Interviewer: The target is the medium/long-chain acyl-CoA thioesterase YigI from Bacillales, possibly just one domain of it: MNKTVLNEKFSKAIETCASEYENYFLAKLFDLEFHYTDETCTVEFEVEDFMHNPRQFLHGGVIAFVLDVSMGHLCKRIIGDAVTVEMKIQYFKGVQAGKLSCEAQFLKKGRTISFLESRVKDCDGNLIAMATGTFAKV

The starting design is a nanobody, numbered sequentially along its chain rather than by an antibody scheme: QVQLVEYGGGSVQAGGYLRLSCVASGSTSSIFLMGWYRQAPGKERELVASIWRFGSTHYADSVKGRFTISRDNAKNTVYLQMNSLKPEDTAVYYCAANRFFDDEGHYWGQGTQVTVSS

How does it sit?

Designer: Mostly against the target's strands. In CDR3, Phe100 and Phe101 cover the area around the target's Glu103, Arg119 and Lys121. In CDR2, Trp52 lies over the target's Glu44 and Lys99, with Phe54 against its His35 and Thr42. CDR1 and the framework help hold the target loop carrying Cys123 and Asp124. All structures and binding changes here are computed, and none is confirmed by measurement.

Interviewer: Does the design with Phe54→His and Ser56→Gln lose affinity?

Designer: Yes, a large loss is predicted, so the start remains the running best. CDR2 gives up the ring against the target's His35 and Thr42 and the serine hydrogen-bonded to its Lys99. The model cannot place this design reliably, so any new contacts are unknown.

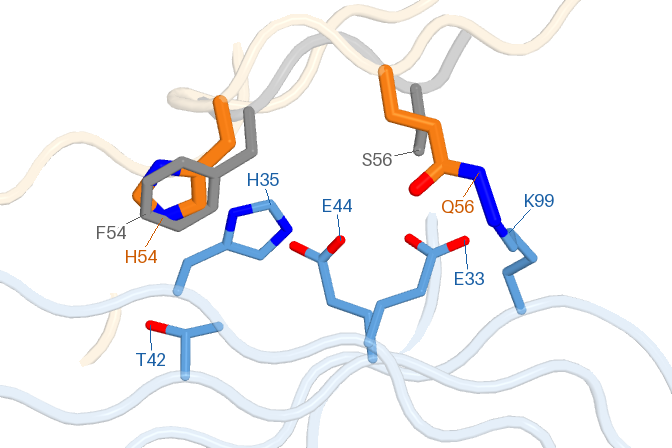
Ser56→Gln and Phe54→His near the target's His35, Thr42 and Lys99, with old side chains gray, new ones orange and target residues blue. The close-ups each come from a single predicted structure, whose polar contacts are dashed; some don't hold up in repeat predictions, and the text doesn't count them.

Interviewer: With Phe54→Asn and Asp103→Ser, is binding tighter or looser?

Designer: Much looser, by prediction, again without a trustworthy pose. Asparagine lacks phenylalanine's broad nonpolar face, and serine cannot reproduce the CDR3 aspartate's salt bridge to the target's Arg119. Either could matter.

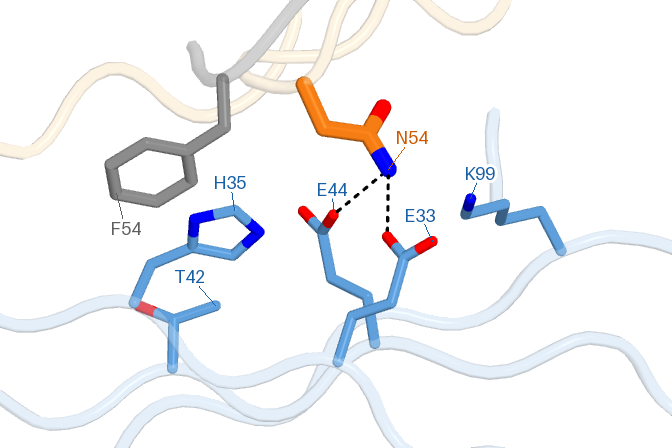
Phe54→Asn beside the target's His35, Thr42 and Glu44.

Interviewer: Is the design with Leu33→Gly and Asn98→Arg worse at binding?

Designer: Yes, it is predicted to be worse. Glycine removes the CDR1 side chain touching the target's Cys123 and Asp124. Arginine puts a positive charge where asparagine hydrogen-bonded to the target's Lys121. Repulsion is plausible, but the pose is too uncertain to show it.

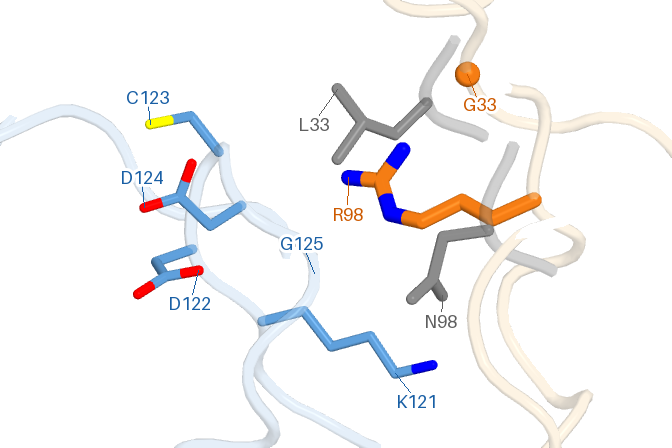
Asn98→Arg and Leu33→Gly near the target's Lys121, Cys123 and Asp124.

Interviewer: Do Trp52→Leu and Phe100→Ser favour binding or disfavour it?

Designer: Neither, the prediction suggests, so the start stays. Leucine keeps only the target's Glu44 from tryptophan's wide footprint. Serine gives up phenylalanine's packing but hydrogen-bonds to the target's Glu103 and keeps the backbone bond to its Lys121. New polar contacts may compensate, though they hardly explain a tie after so much is lost.

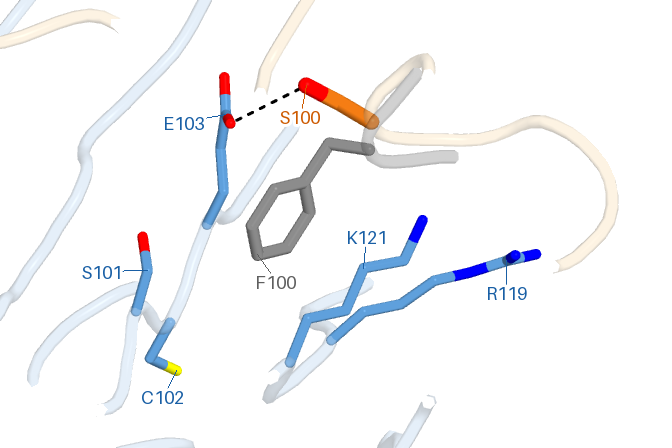
Phe100→Ser among the target's Ser101, Glu103, Arg119 and Lys121.

Interviewer: How would you tag Phe100→Met with His106→Tyr: better, worse or tie?

Designer: Better, by a wide predicted margin, and this becomes the running best. Methionine keeps most of phenylalanine's contacts, and its flexible chain may fit more easily between the target's Arg119 and Lys121. At the far end of CDR3, tyrosine preserves histidine's hydrogen bond to the backbone of the target's Asp124 and also rests against that residue. Some hydrogen bonds disappear elsewhere, and neither replacement can take sole credit.

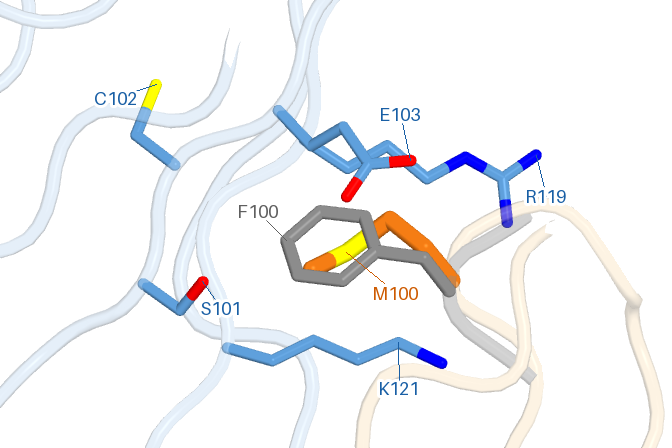
Phe100→Met with the target's Ser101, Glu103, Arg119 and Lys121.

Interviewer: If we introduce Ser56→Tyr and Asp102→Ser, should we expect improvement?

Designer: Yes, improvement is expected, and both carry forward. Tyrosine loses serine's hydrogen bond to the target's Lys99 but stays against it, and a ring can suit lysine's long hydrocarbon stem. In CDR3, Ser102 only grazes the target, whereas aspartate made a backbone bond to its Arg119. The contacts alone don't account for the gain.

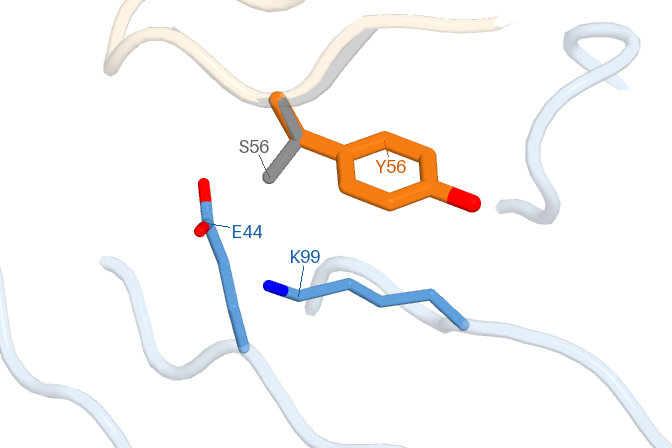
Ser56→Tyr near the target's Glu44 and Lys99.

Interviewer: Do Leu33→Phe and Phe101→Asp cost affinity?

Designer: Yes, heavily, in the prediction. The new CDR1 ring reaches the target's Cys123, which leucine by now only brushes. But aspartate abandons the patch Phe101 covered, including the target's Glu103, Gln105 and Glu117, and the binder's Asp103 loses its salt bridge. A short acid probably suits that glutamate-flanked surface poorly.

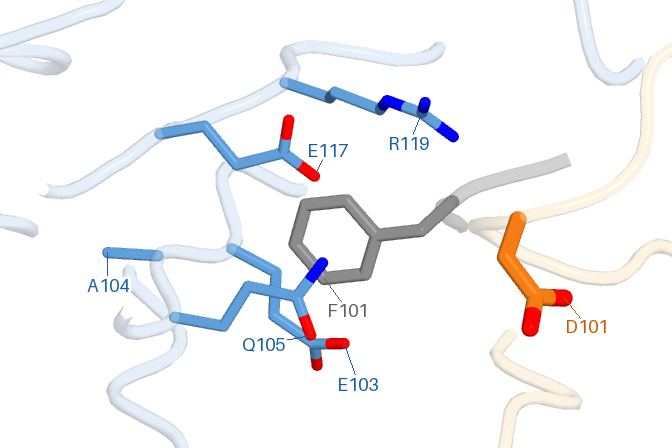
Phe101→Asp by the target's Glu103, Gln105, Glu117 and Arg119.

Interviewer: Does Phe101→Arg with Asp103→Gln bind more tightly or more loosely than the running best?

Designer: More loosely, the model says. Arginine forms salt bridges with the target's Glu103 and Glu117, but also approaches its positively charged Arg119. Glutamine loses the bridge to that same Arg119 and finds no lasting partner. On a surface of mixed charge, satisfying some neighbours may mean repelling another.

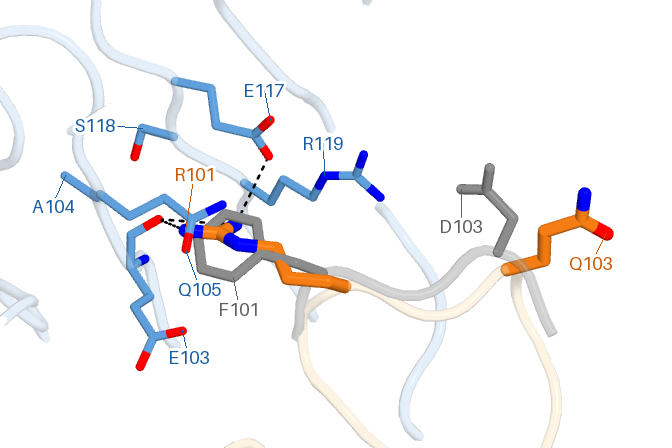
Phe101→Arg and Asp103→Gln near the target's Glu103, Glu117 and Arg119.

Interviewer: Is the design with Leu33→Ile and Phe54→Gly a worse binder?

Designer: Yes, it is computed to be worse. Isoleucine settles against the target's Cys123, while glycine trades the ring's contact with the target's His35 and Thr42 for a backbone bond to its Glu44. New hydrogen bonds appear elsewhere too, but apparently don't repay the lost packing.

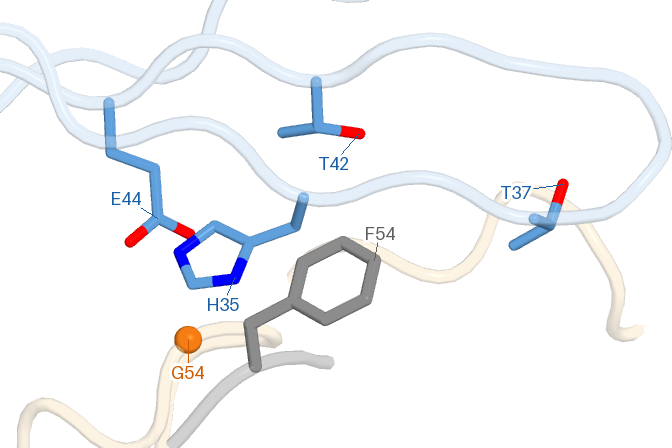
Phe54→Gly beside the target's His35, Thr42 and Glu44.

Interviewer: Does Trp52→Phe with Phe54→Leu favour or disfavour binding?

Designer: The pair strongly disfavours it, by prediction. Phe52 keeps tryptophan's contacts and adds the target's Asp122. Leu54 still touches the target's His35 but leaves Thr42 for the acidic Glu33 and Glu44. That shift is the likelier culprit, although the two aren't separated here.

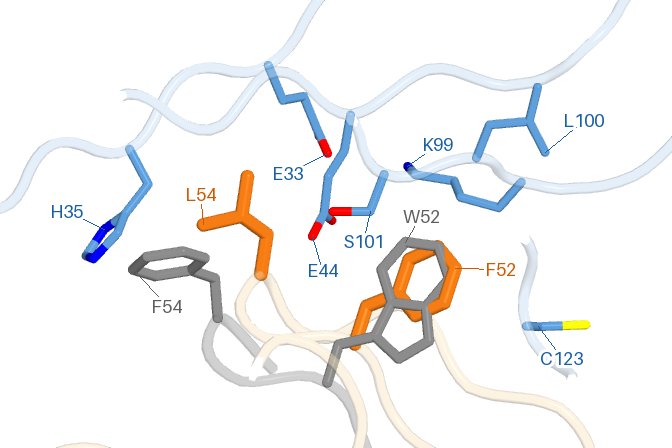
Trp52→Phe and Phe54→Leu with the target's Glu33, His35, Glu44 and Lys99.

Interviewer: Better, worse or tie for Met100→Asp with Tyr106→Val?

Designer: Far worse, as predicted, with no dependable pose. Aspartate puts a negative charge where methionine lay against the target's Glu103, and valine's side chain cannot make tyrosine's hydrogen bond to the target's Asp124 backbone. Both are plausible causes.

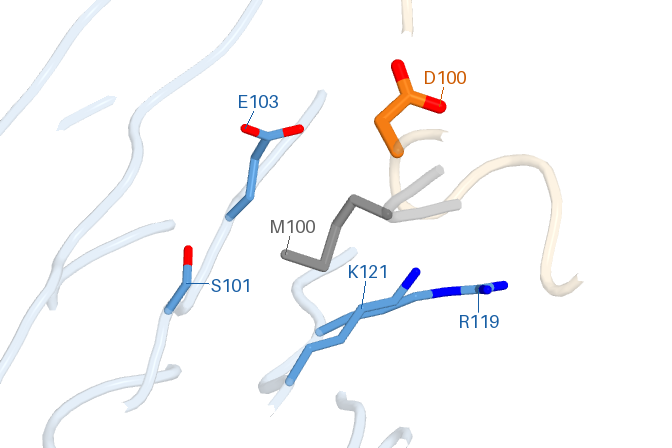
Met100→Asp near the target's Glu103, Arg119 and Lys121.

Interviewer: Should we expect improvement from Phe32→Gly and Ser102→Ala?

Designer: No, expect a steep decline. The CDR1 ring lay against the target's Ser101, Lys121 and Gly125, whereas the binder's Ser102 had little contact to lose. That points towards the missing ring, but no reliable pose emerges to support the inference.

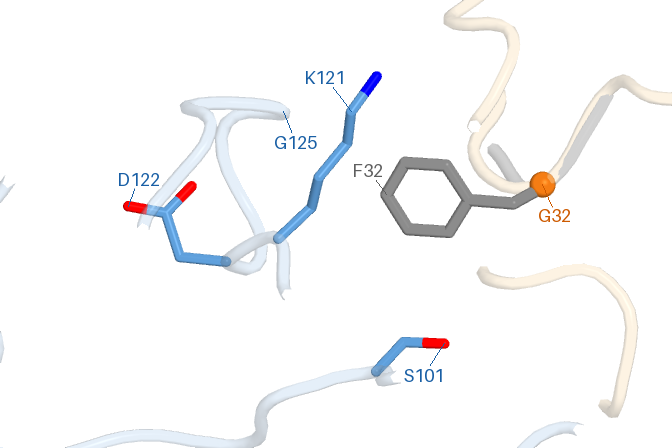
Phe32→Gly by the target's Ser101, Lys121 and Gly125.

Interviewer: Is affinity lost with Met100→Ser and Asp103→Gly?

Designer: Yes, the predicted loss is large. Serine swaps methionine's packing for a hydrogen bond to the target's Glu103. Glycine swaps the salt bridge with the target's Arg119 for a backbone bond to its Lys121. Since Ser100 appeared earlier in a tie, I suspect the lost bridge, though the surrounding design differs.

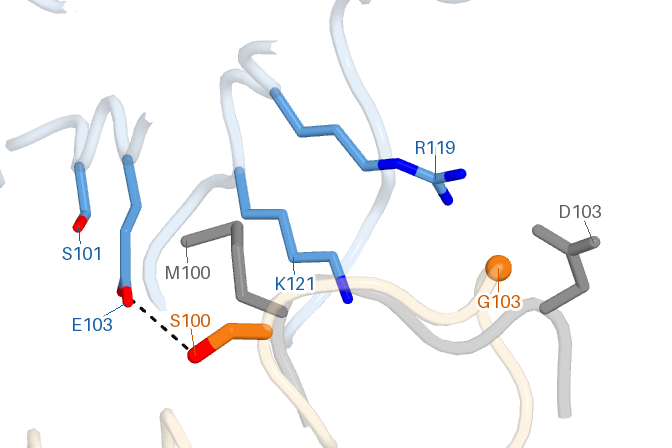
Met100→Ser and Asp103→Gly among the target's Glu103, Arg119 and Lys121.

Interviewer: Tighter or looser with Trp52→Phe and Tyr106→Asn?

Designer: Tighter, according to the model, making this the running best. Phe52 again covers tryptophan's footprint plus the target's Asp122. Asparagine keeps the hydrogen bond to the target's Asp124 backbone with less bulk, and the binder's Leu33 and Tyr37 re-engage that loop, perhaps because there is more room. This also strengthens the suspicion that Leu54 caused the earlier decline with Phe52.

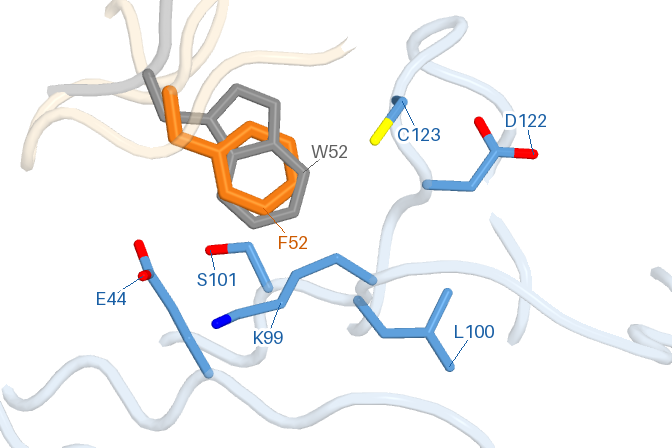
Trp52→Phe with the target's Glu44, Lys99, Asp122 and Cys123.

Interviewer: Is Leu33→Ala with Phe54→Leu worse than the running best?

Designer: Yes, much worse in the prediction. Alanine makes no lasting contact with the target's Cys123 or Asp124, and the binder's Tyr37 and Ser50 lose hydrogen bonds to that loop's backbone. Leu54 again shifts from the target's Thr42 towards its Glu33 and Glu44. Both areas probably suffer.

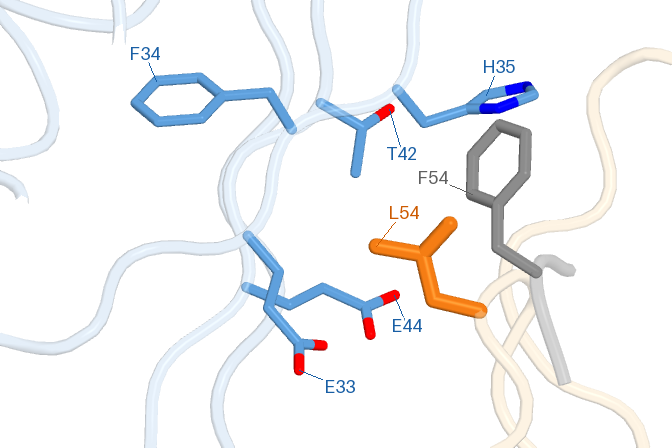
Phe54→Leu near the target's Glu33, His35, Thr42 and Glu44.

Interviewer: Do His58→Ile and Arg99→Trp favour or disfavour binding?

Designer: They are predicted to disfavour it strongly, and the pose becomes uncertain. The CDR2 histidine touched the target's Cys123, and the CDR3 arginine bonded to its Lys121 through backbone. Tryptophan could in principle keep that bond, so a disturbed loop shape is possible, but the contacts don't settle it.

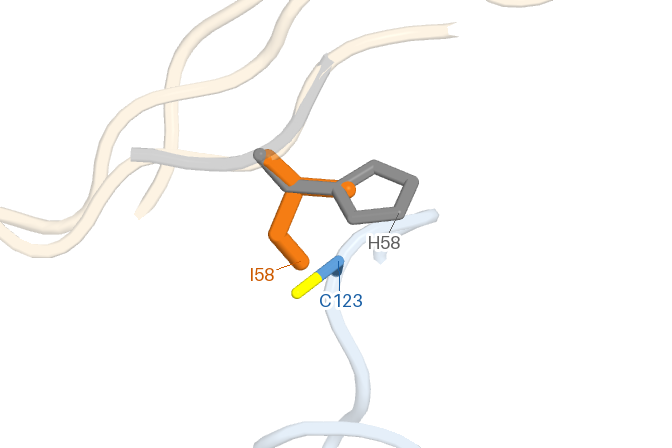
His58→Ile by the target's Cys123, with the variant laid onto the earlier design's pose.

Interviewer: Which design is best overall?

Designer: The one carrying Trp52→Phe, Ser56→Tyr, Phe100→Met, Asp102→Ser and His106→Asn, the last by way of tyrosine. It is predicted to bind far better than the start, with a confidently modelled interface.

Its sequence is: QVQLVEYGGGSVQAGGYLRLSCVASGSTSSIFLMGWYRQAPGKERELVASIFRFGYTHYADSVKGRFTISRDNAKNTVYLQMNSLKPEDTAVYYCAANRMFSDEGNYWGQGTQVTVSS

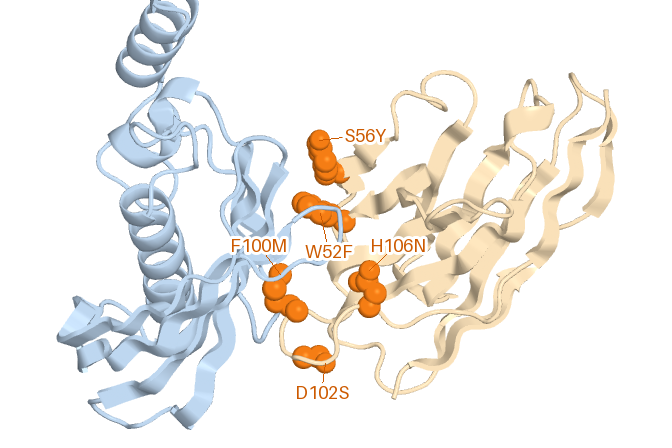
The final complex, with the target pale blue, the binder pale orange and side chains that differ from the start as orange spheres.

Interviewer: What does this target want from a binder?

Designer: The predictions favour nonpolar cover for its strands, supported by well-placed polar contacts. In CDR3, that means Met100 against the target's Arg119 and Lys121, Phe101 across its glutamate-flanked patch, and Asp103 paired with its Arg119. CDR2 does best with aromatic rings: Phe52 and Tyr56 by the target's Lys99, and Phe54 on its His35 and Thr42. The target's Cys123 and Asp124 loop suits the binder's Leu33 and a compact hydrogen-bonding side chain such as Asn106.

Because replacements came in pairs, individual preferences remain inferences. Still, the predictions favour leaving the binder's Phe32, His58, Asn98 and Arg99 in place. They argue against replacing its Leu33 or Phe54, putting charge at its positions 100 or 101, or giving up the salt bridge from its Asp103.